The target was an SRPBCC family protein.

Target sequence: MITLTVERKDLRPYETVTGRVEWTLDAVPKDLELRLCWFTRGRGTEESETVETLPLVDTASGAREFSFVLPGEPWSVDGPLISIAWALEVVAKKQGGLALEELVVSPDRKERKLGEVTDPRSAGKSAKWLKRFIPRPK

Starting minibinder: MKLRKEVVLEDDPEGEDAHIFQLGDTFFEVFRSDGHVRVRTDRKDDDEGITITIEQESPNEVVIEVEED

All structures and outcomes were computed rather than measured, with each mutation's effect inferred from how a model rated the predicted interface.

The first step, A18L+T53W, ranked lower than the starting design. The binder's loop residue A18 had rested against target I82, and T53, on strand 5, against target R132. Both replacements were bulkier and may have crowded the interface, but the model could not place the variant reliably. The starting design remained the baseline.

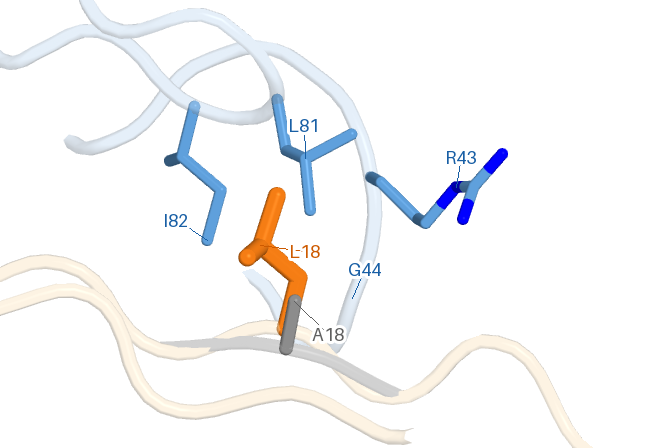
A18L overlaid on the earlier pose, with the old side chain gray, the new one orange, and target R43, G44, L81 and I82 blue. In every panel, a dashed line is a polar contact in that particular model; the text follows the consensus of the predictions, so the two can differ.

E16H+K44H, in the binder's loops, scored level with the baseline. H16 kept the glutamate's contact with target R43 and added a backbone hydrogen bond, while position 44 only grazed the target before and after. Neither charge appeared essential, and the pair was not kept.

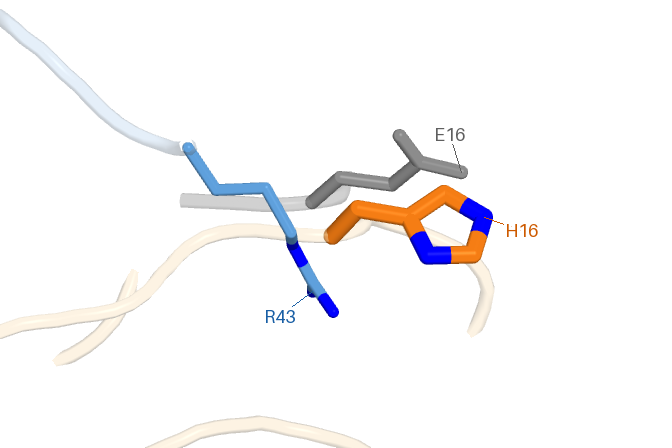
E16H beside target R43.

With E10G+D25N, the ranking again hardly moved. Glycine gave up a faint loop contact with target T45. Asparagine, close to aspartate in shape, still lay against target W75, suggesting that this loop contact did not need a negative charge.

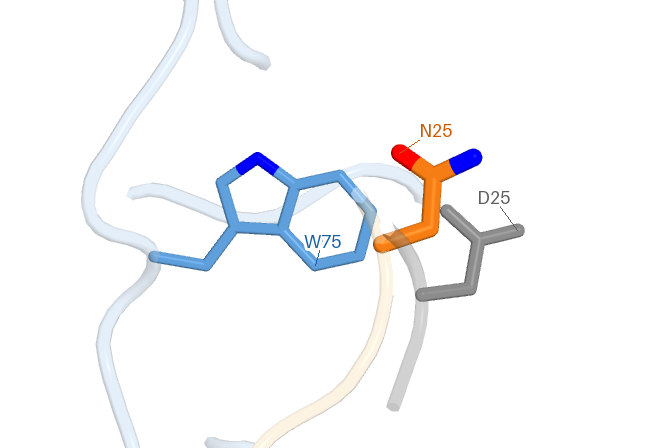
D25N next to target W75.

R38L+V39A came out even as well. Neither of these strand 4 residues had held a steady contact, but in a shifted pose L38 met target V117 and D119, and A39 formed a backbone hydrogen bond with target T118. The added contacts brought no predicted advantage, so the baseline stood.

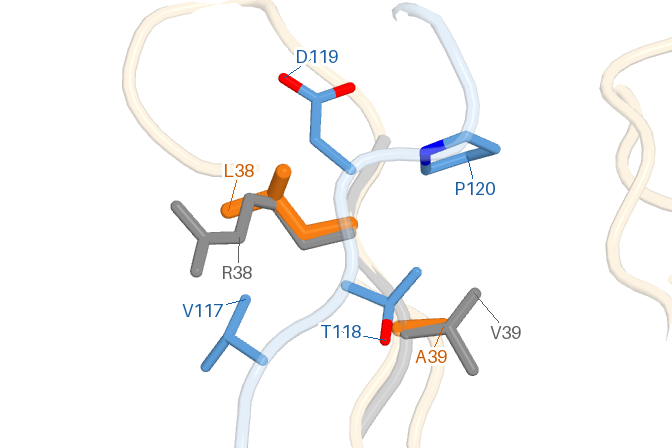
R38L+V39A near target V117, T118, D119 and P120, with the old binder overlaid on the new pose.

Predicted affinity decreased with Q22G+I52A. On strand 2, Q22 had leaned on target W75 and hydrogen-bonded to its backbone; on strand 5, I52 had touched target W129. The variant had no dependable pose. Each mutation stripped away side-chain atoms beside a tryptophan, so either could have caused the drop.

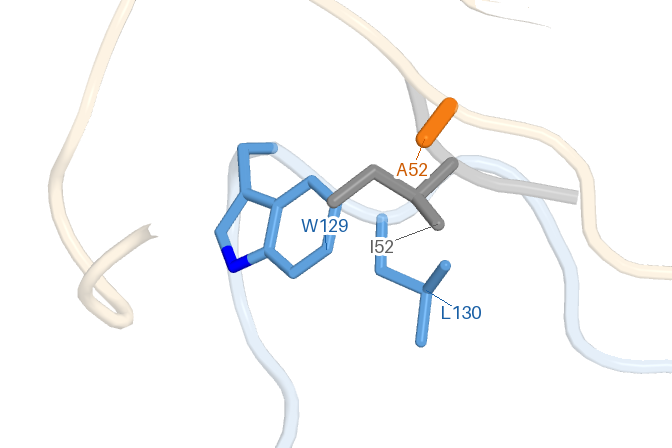
I52A with target W129 and L130.

V39Y+T51D tied with the baseline. The tyrosine on strand 4 lay along target T118, D119, P120 and A123 and bonded to T118 backbone to backbone, while position 51 still only brushed target K128. Binder I20 lost its contact with target L114 as the pose moved, which may have offset the gains.

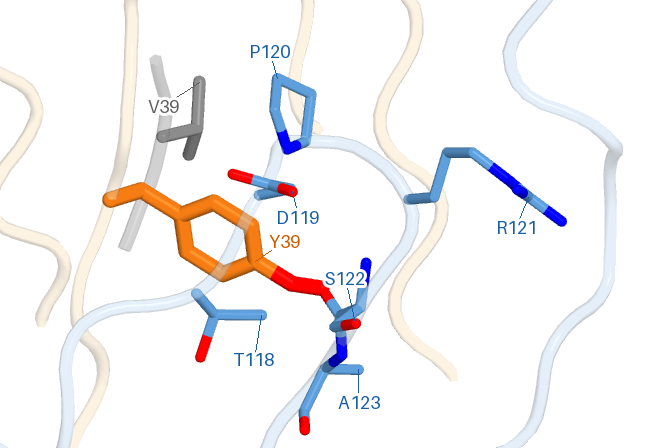
V39Y alongside the target stretch from T118 to A123.

The next step, H36E+I52V, ranked higher and became the baseline. Position 36, on strand 4, had no steady contact in either form. Shortening I52 to valine exchanged packing against target W129 for a light touch on K128, and in the adjusted pose binder Q56 reached target F133. These contacts did not clearly explain the gain or show which mutation supplied it.

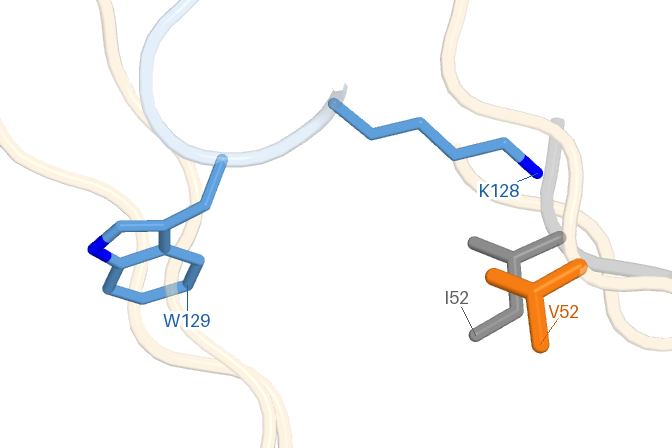
I52V beside target K128 and W129.

F31R+D46N scored far below that new baseline. F31, on strand 3, had covered target L81, whereas loop residue D46 had no regular partner. Putting a charged arginine against a leucine seemed the likelier problem, although there was no trustworthy pose in which to check it.

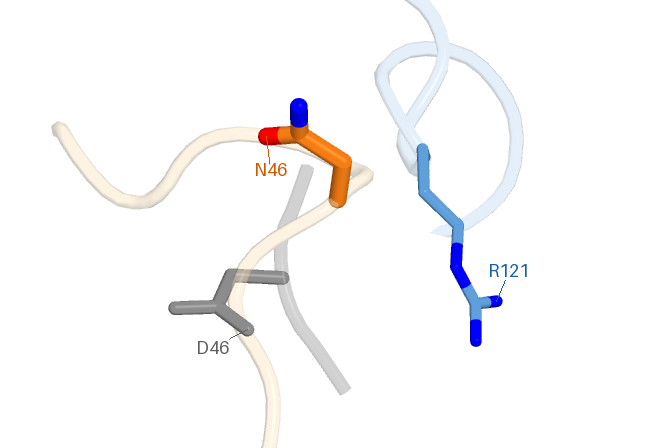
D46N overlaid on the earlier pose, near target R121.

D25G+D42F left predicted affinity about unchanged. Of these two loop mutations, the glycine gave up most of the contact with target W75, and the phenylalanine traded a salt bridge to target R112 for added packing on P80 and G115, still touching L114. Nonpolar contact may have compensated for the lost charge pair. Neither mutation was carried forward.

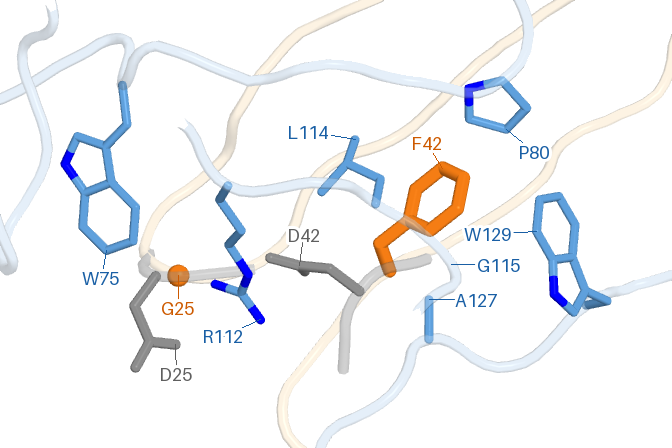
D25G+D42F among target residues including W75, P80, R112, L114 and G115.

V39A+E55R also finished level. A39 made only glancing contact with target V117 and I134. Reversing the charge at position 55, on strand 5, removed a salt bridge to target R136, so that bridge appeared dispensable in this setting.

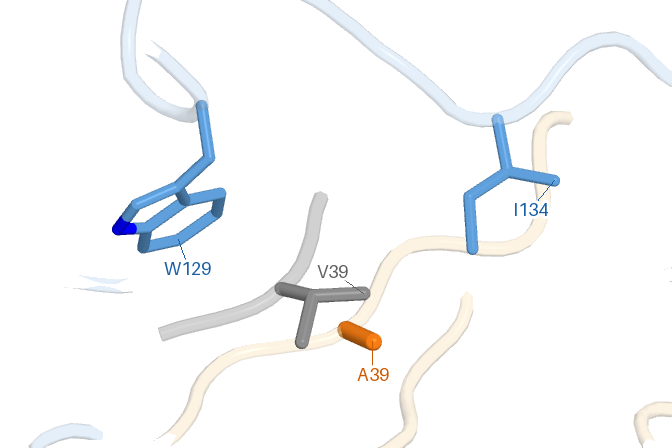
V39A with target W129 and I134.

I20V+R43K came out far behind in the prediction. I20, on strand 2, had nestled among target V77, I82 and I84, while the binder's own R43 sat in a loop without a lasting contact. The model found no convincing placement for the variant. Both mutations were conservative, but losing even one carbon from that hydrophobic cluster was the more plausible cause.

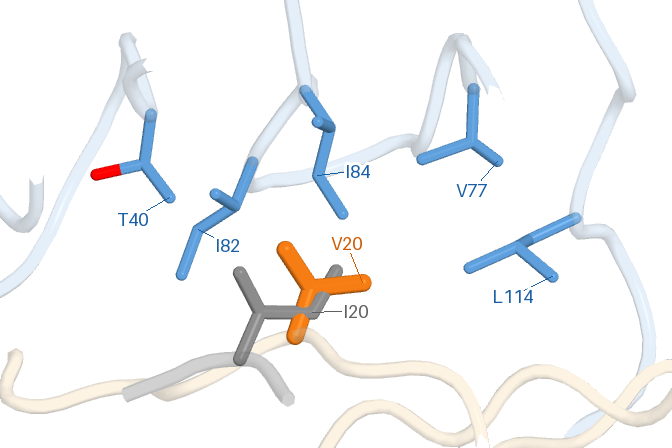
I20V amid target T40, V77, I82, I84 and L114.

F27L+I54F scored far above the baseline and replaced it. On strand 3, leucine preserved the phenylalanine's contacts with target W75, V77 and R112. On strand 5, I54 had merely skimmed target K128, but F54 packed against V117 and W129 and made a backbone hydrogen bond with L130.

Strand 4 engaged differently too: binder R38 gained a salt bridge to target E116, binder V39 a backbone bond to target V117, and binder R40 a contact with target G115. The larger ring at position 54 may have helped seat both strands, although its effect was never separated from that of F27L.

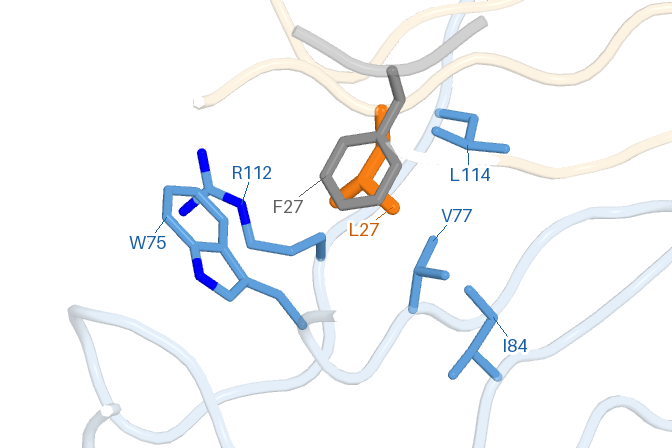
F27L with target W75, V77, I84, R112 and L114.

Predicted affinity decreased sharply with R38Y+T53I. Tyrosine could not supply the positive charge that had paired with target E116, and T53 had only lightly touched target L130. The missing salt bridge was a reasonable suspect, but with no reliable pose the size of the fall went unexplained.

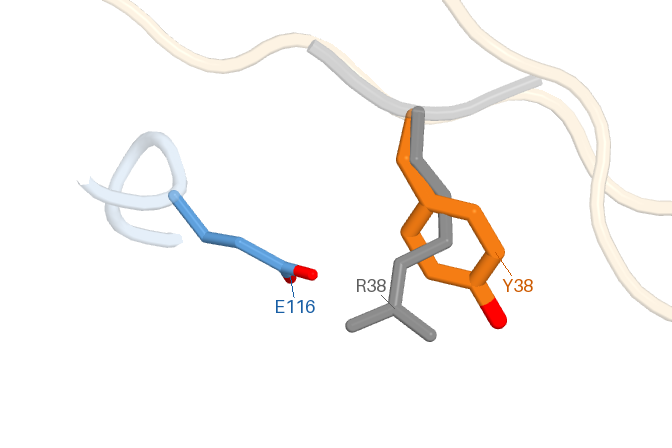
R38Y overlaid on the earlier pose, beside target E116.

M1P+R38Y ranked lower than the baseline. Position 1, on strand 1, had no stable contact either way. Y38 settled against target V117, and both R38's and R40's salt bridges to target E116 were gone. With its partner mutation outside the contacts, this step pointed more directly to the value of arginine at position 38.

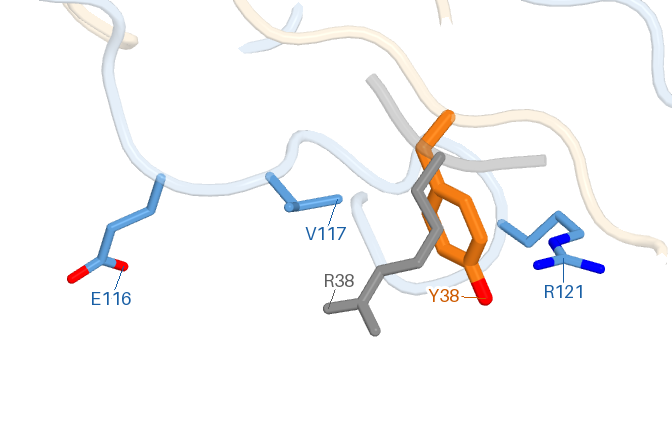
R38Y near target E116, V117 and R121.

R38Y+E57V likewise came out behind. Neither new side chain held on to the target, so the salt bridges from binder R38 to target E116 and from binder E57, on strand 5, to target R136 disappeared. The binder also lost R40's bridge and V39's backbone bond. Replacing R38 had been tolerated earlier, perhaps because it then had no charged partner.

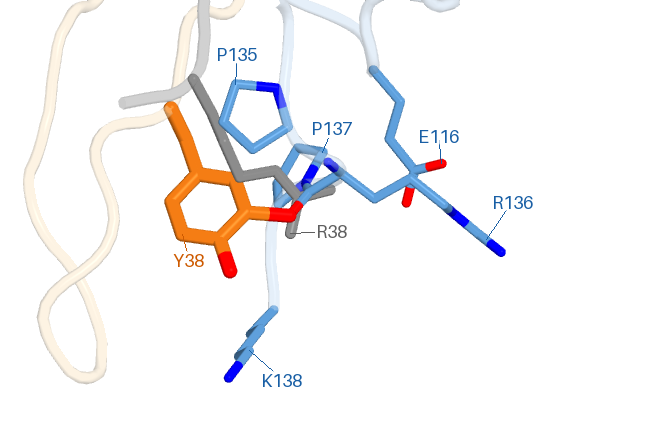
R38Y with target E116 and the stretch from P135 to K138.

Q22I+E57L fell far below the baseline. Isoleucine still touched target W75 but lacked the amide to hydrogen-bond with its backbone, and leucine could not pair with target R136. Binder A18 and I20 also slipped off target I82. Losing polar anchors at two separate sites may have unsettled the hydrophobic packing.

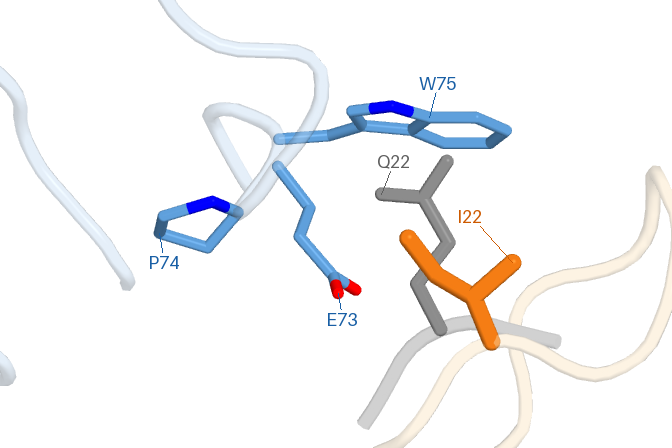
Q22I beside target E73, P74 and W75.

With R4E+I50F, the design ranked much lower. R4, on strand 1, had made no persistent contact, and I50, on strand 5, had scarcely reached target S126. The variant could not be placed with confidence, and those sparse contacts did not explain why. A disturbance of the binder's own fold was one possibility.

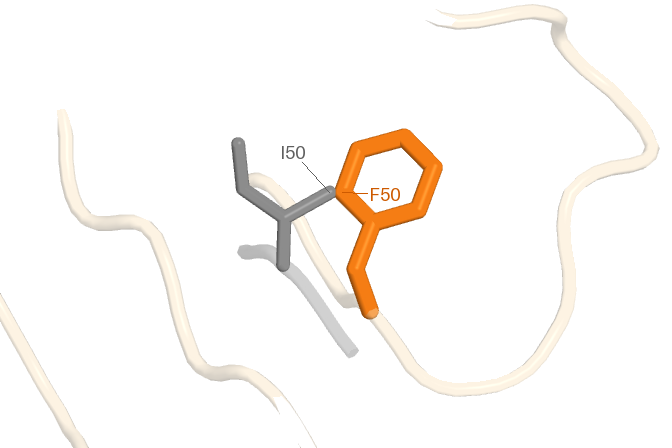
I50F, with no target residue close enough to be drawn.

I20Y+E55P came out far behind in the prediction. Tyrosine brought a large, polar-tipped ring to the site where isoleucine had fitted among target V77, I82 and I84. Proline removed the charge that now paired with target R132 and could have distorted strand 5. No credible pose emerged to distinguish these explanations.

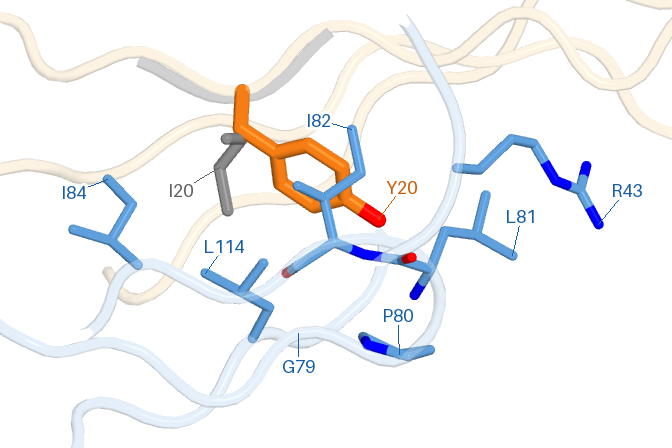
I20Y overlaid on the earlier pose, near target residues including L81, I82, I84 and L114.

The best design therefore carried F27L+H36E+I52V+I54F. It ranked far higher than the start, and its interface was predicted with confidence.

Final sequence: MKLRKEVVLEDDPEGEDAHIFQLGDTLFEVFRSDGEVRVRTDRKDDDEGITVTFEQESPNEVVIEVEED

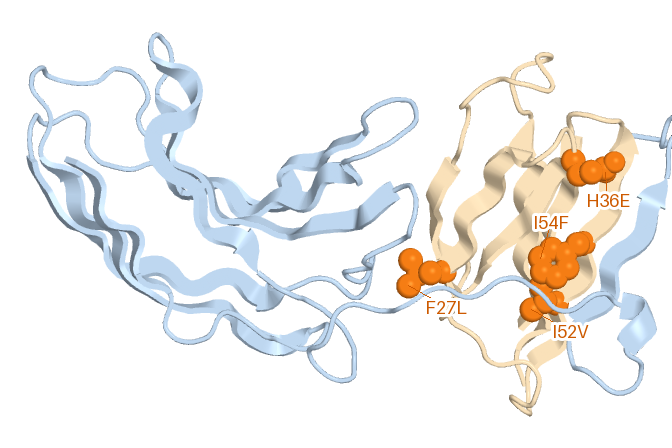
The whole final complex, with the target pale blue, the binder pale orange and the side chains of F27L+H36E+I52V+I54F as orange spheres.

What the predictions favored, first, was a closely fitted hydrophobic face: binder A18, I20, L27 and F31 against target W75, V77, L81, I82 and I84. Isoleucine seemed to suit position 20, since variants with either a smaller or a larger residue fell far behind. Polar side chains bordered this patch, with binder Q22 bonding to the target backbone at W75, and binder E29, which was never varied, at L81 and I82.

Second, they favored backbone pairing along two binder strands. V39 and T41 bonded to target V117 and G115, while V52, F54 and Q56 bonded to target K128, L130 and R132. An aromatic ring at position 54 linked the two target segments. Complementary charges accompanied them, with binder R38 and R40 facing target E116, and binder E57 facing target R136. Binder positions 16, 25, 39 and 42 were more forgiving when tested.

Because mutations always came in pairs, lessons about single positions remained inferences. Within that limit, the predictions argued against resizing I20, putting a charge at position 31, removing Q22's hydrogen bond, exchanging the salt bridges of R38 or E57 for uncharged side chains, and placing proline or a bulkier residue 53 in strand 5.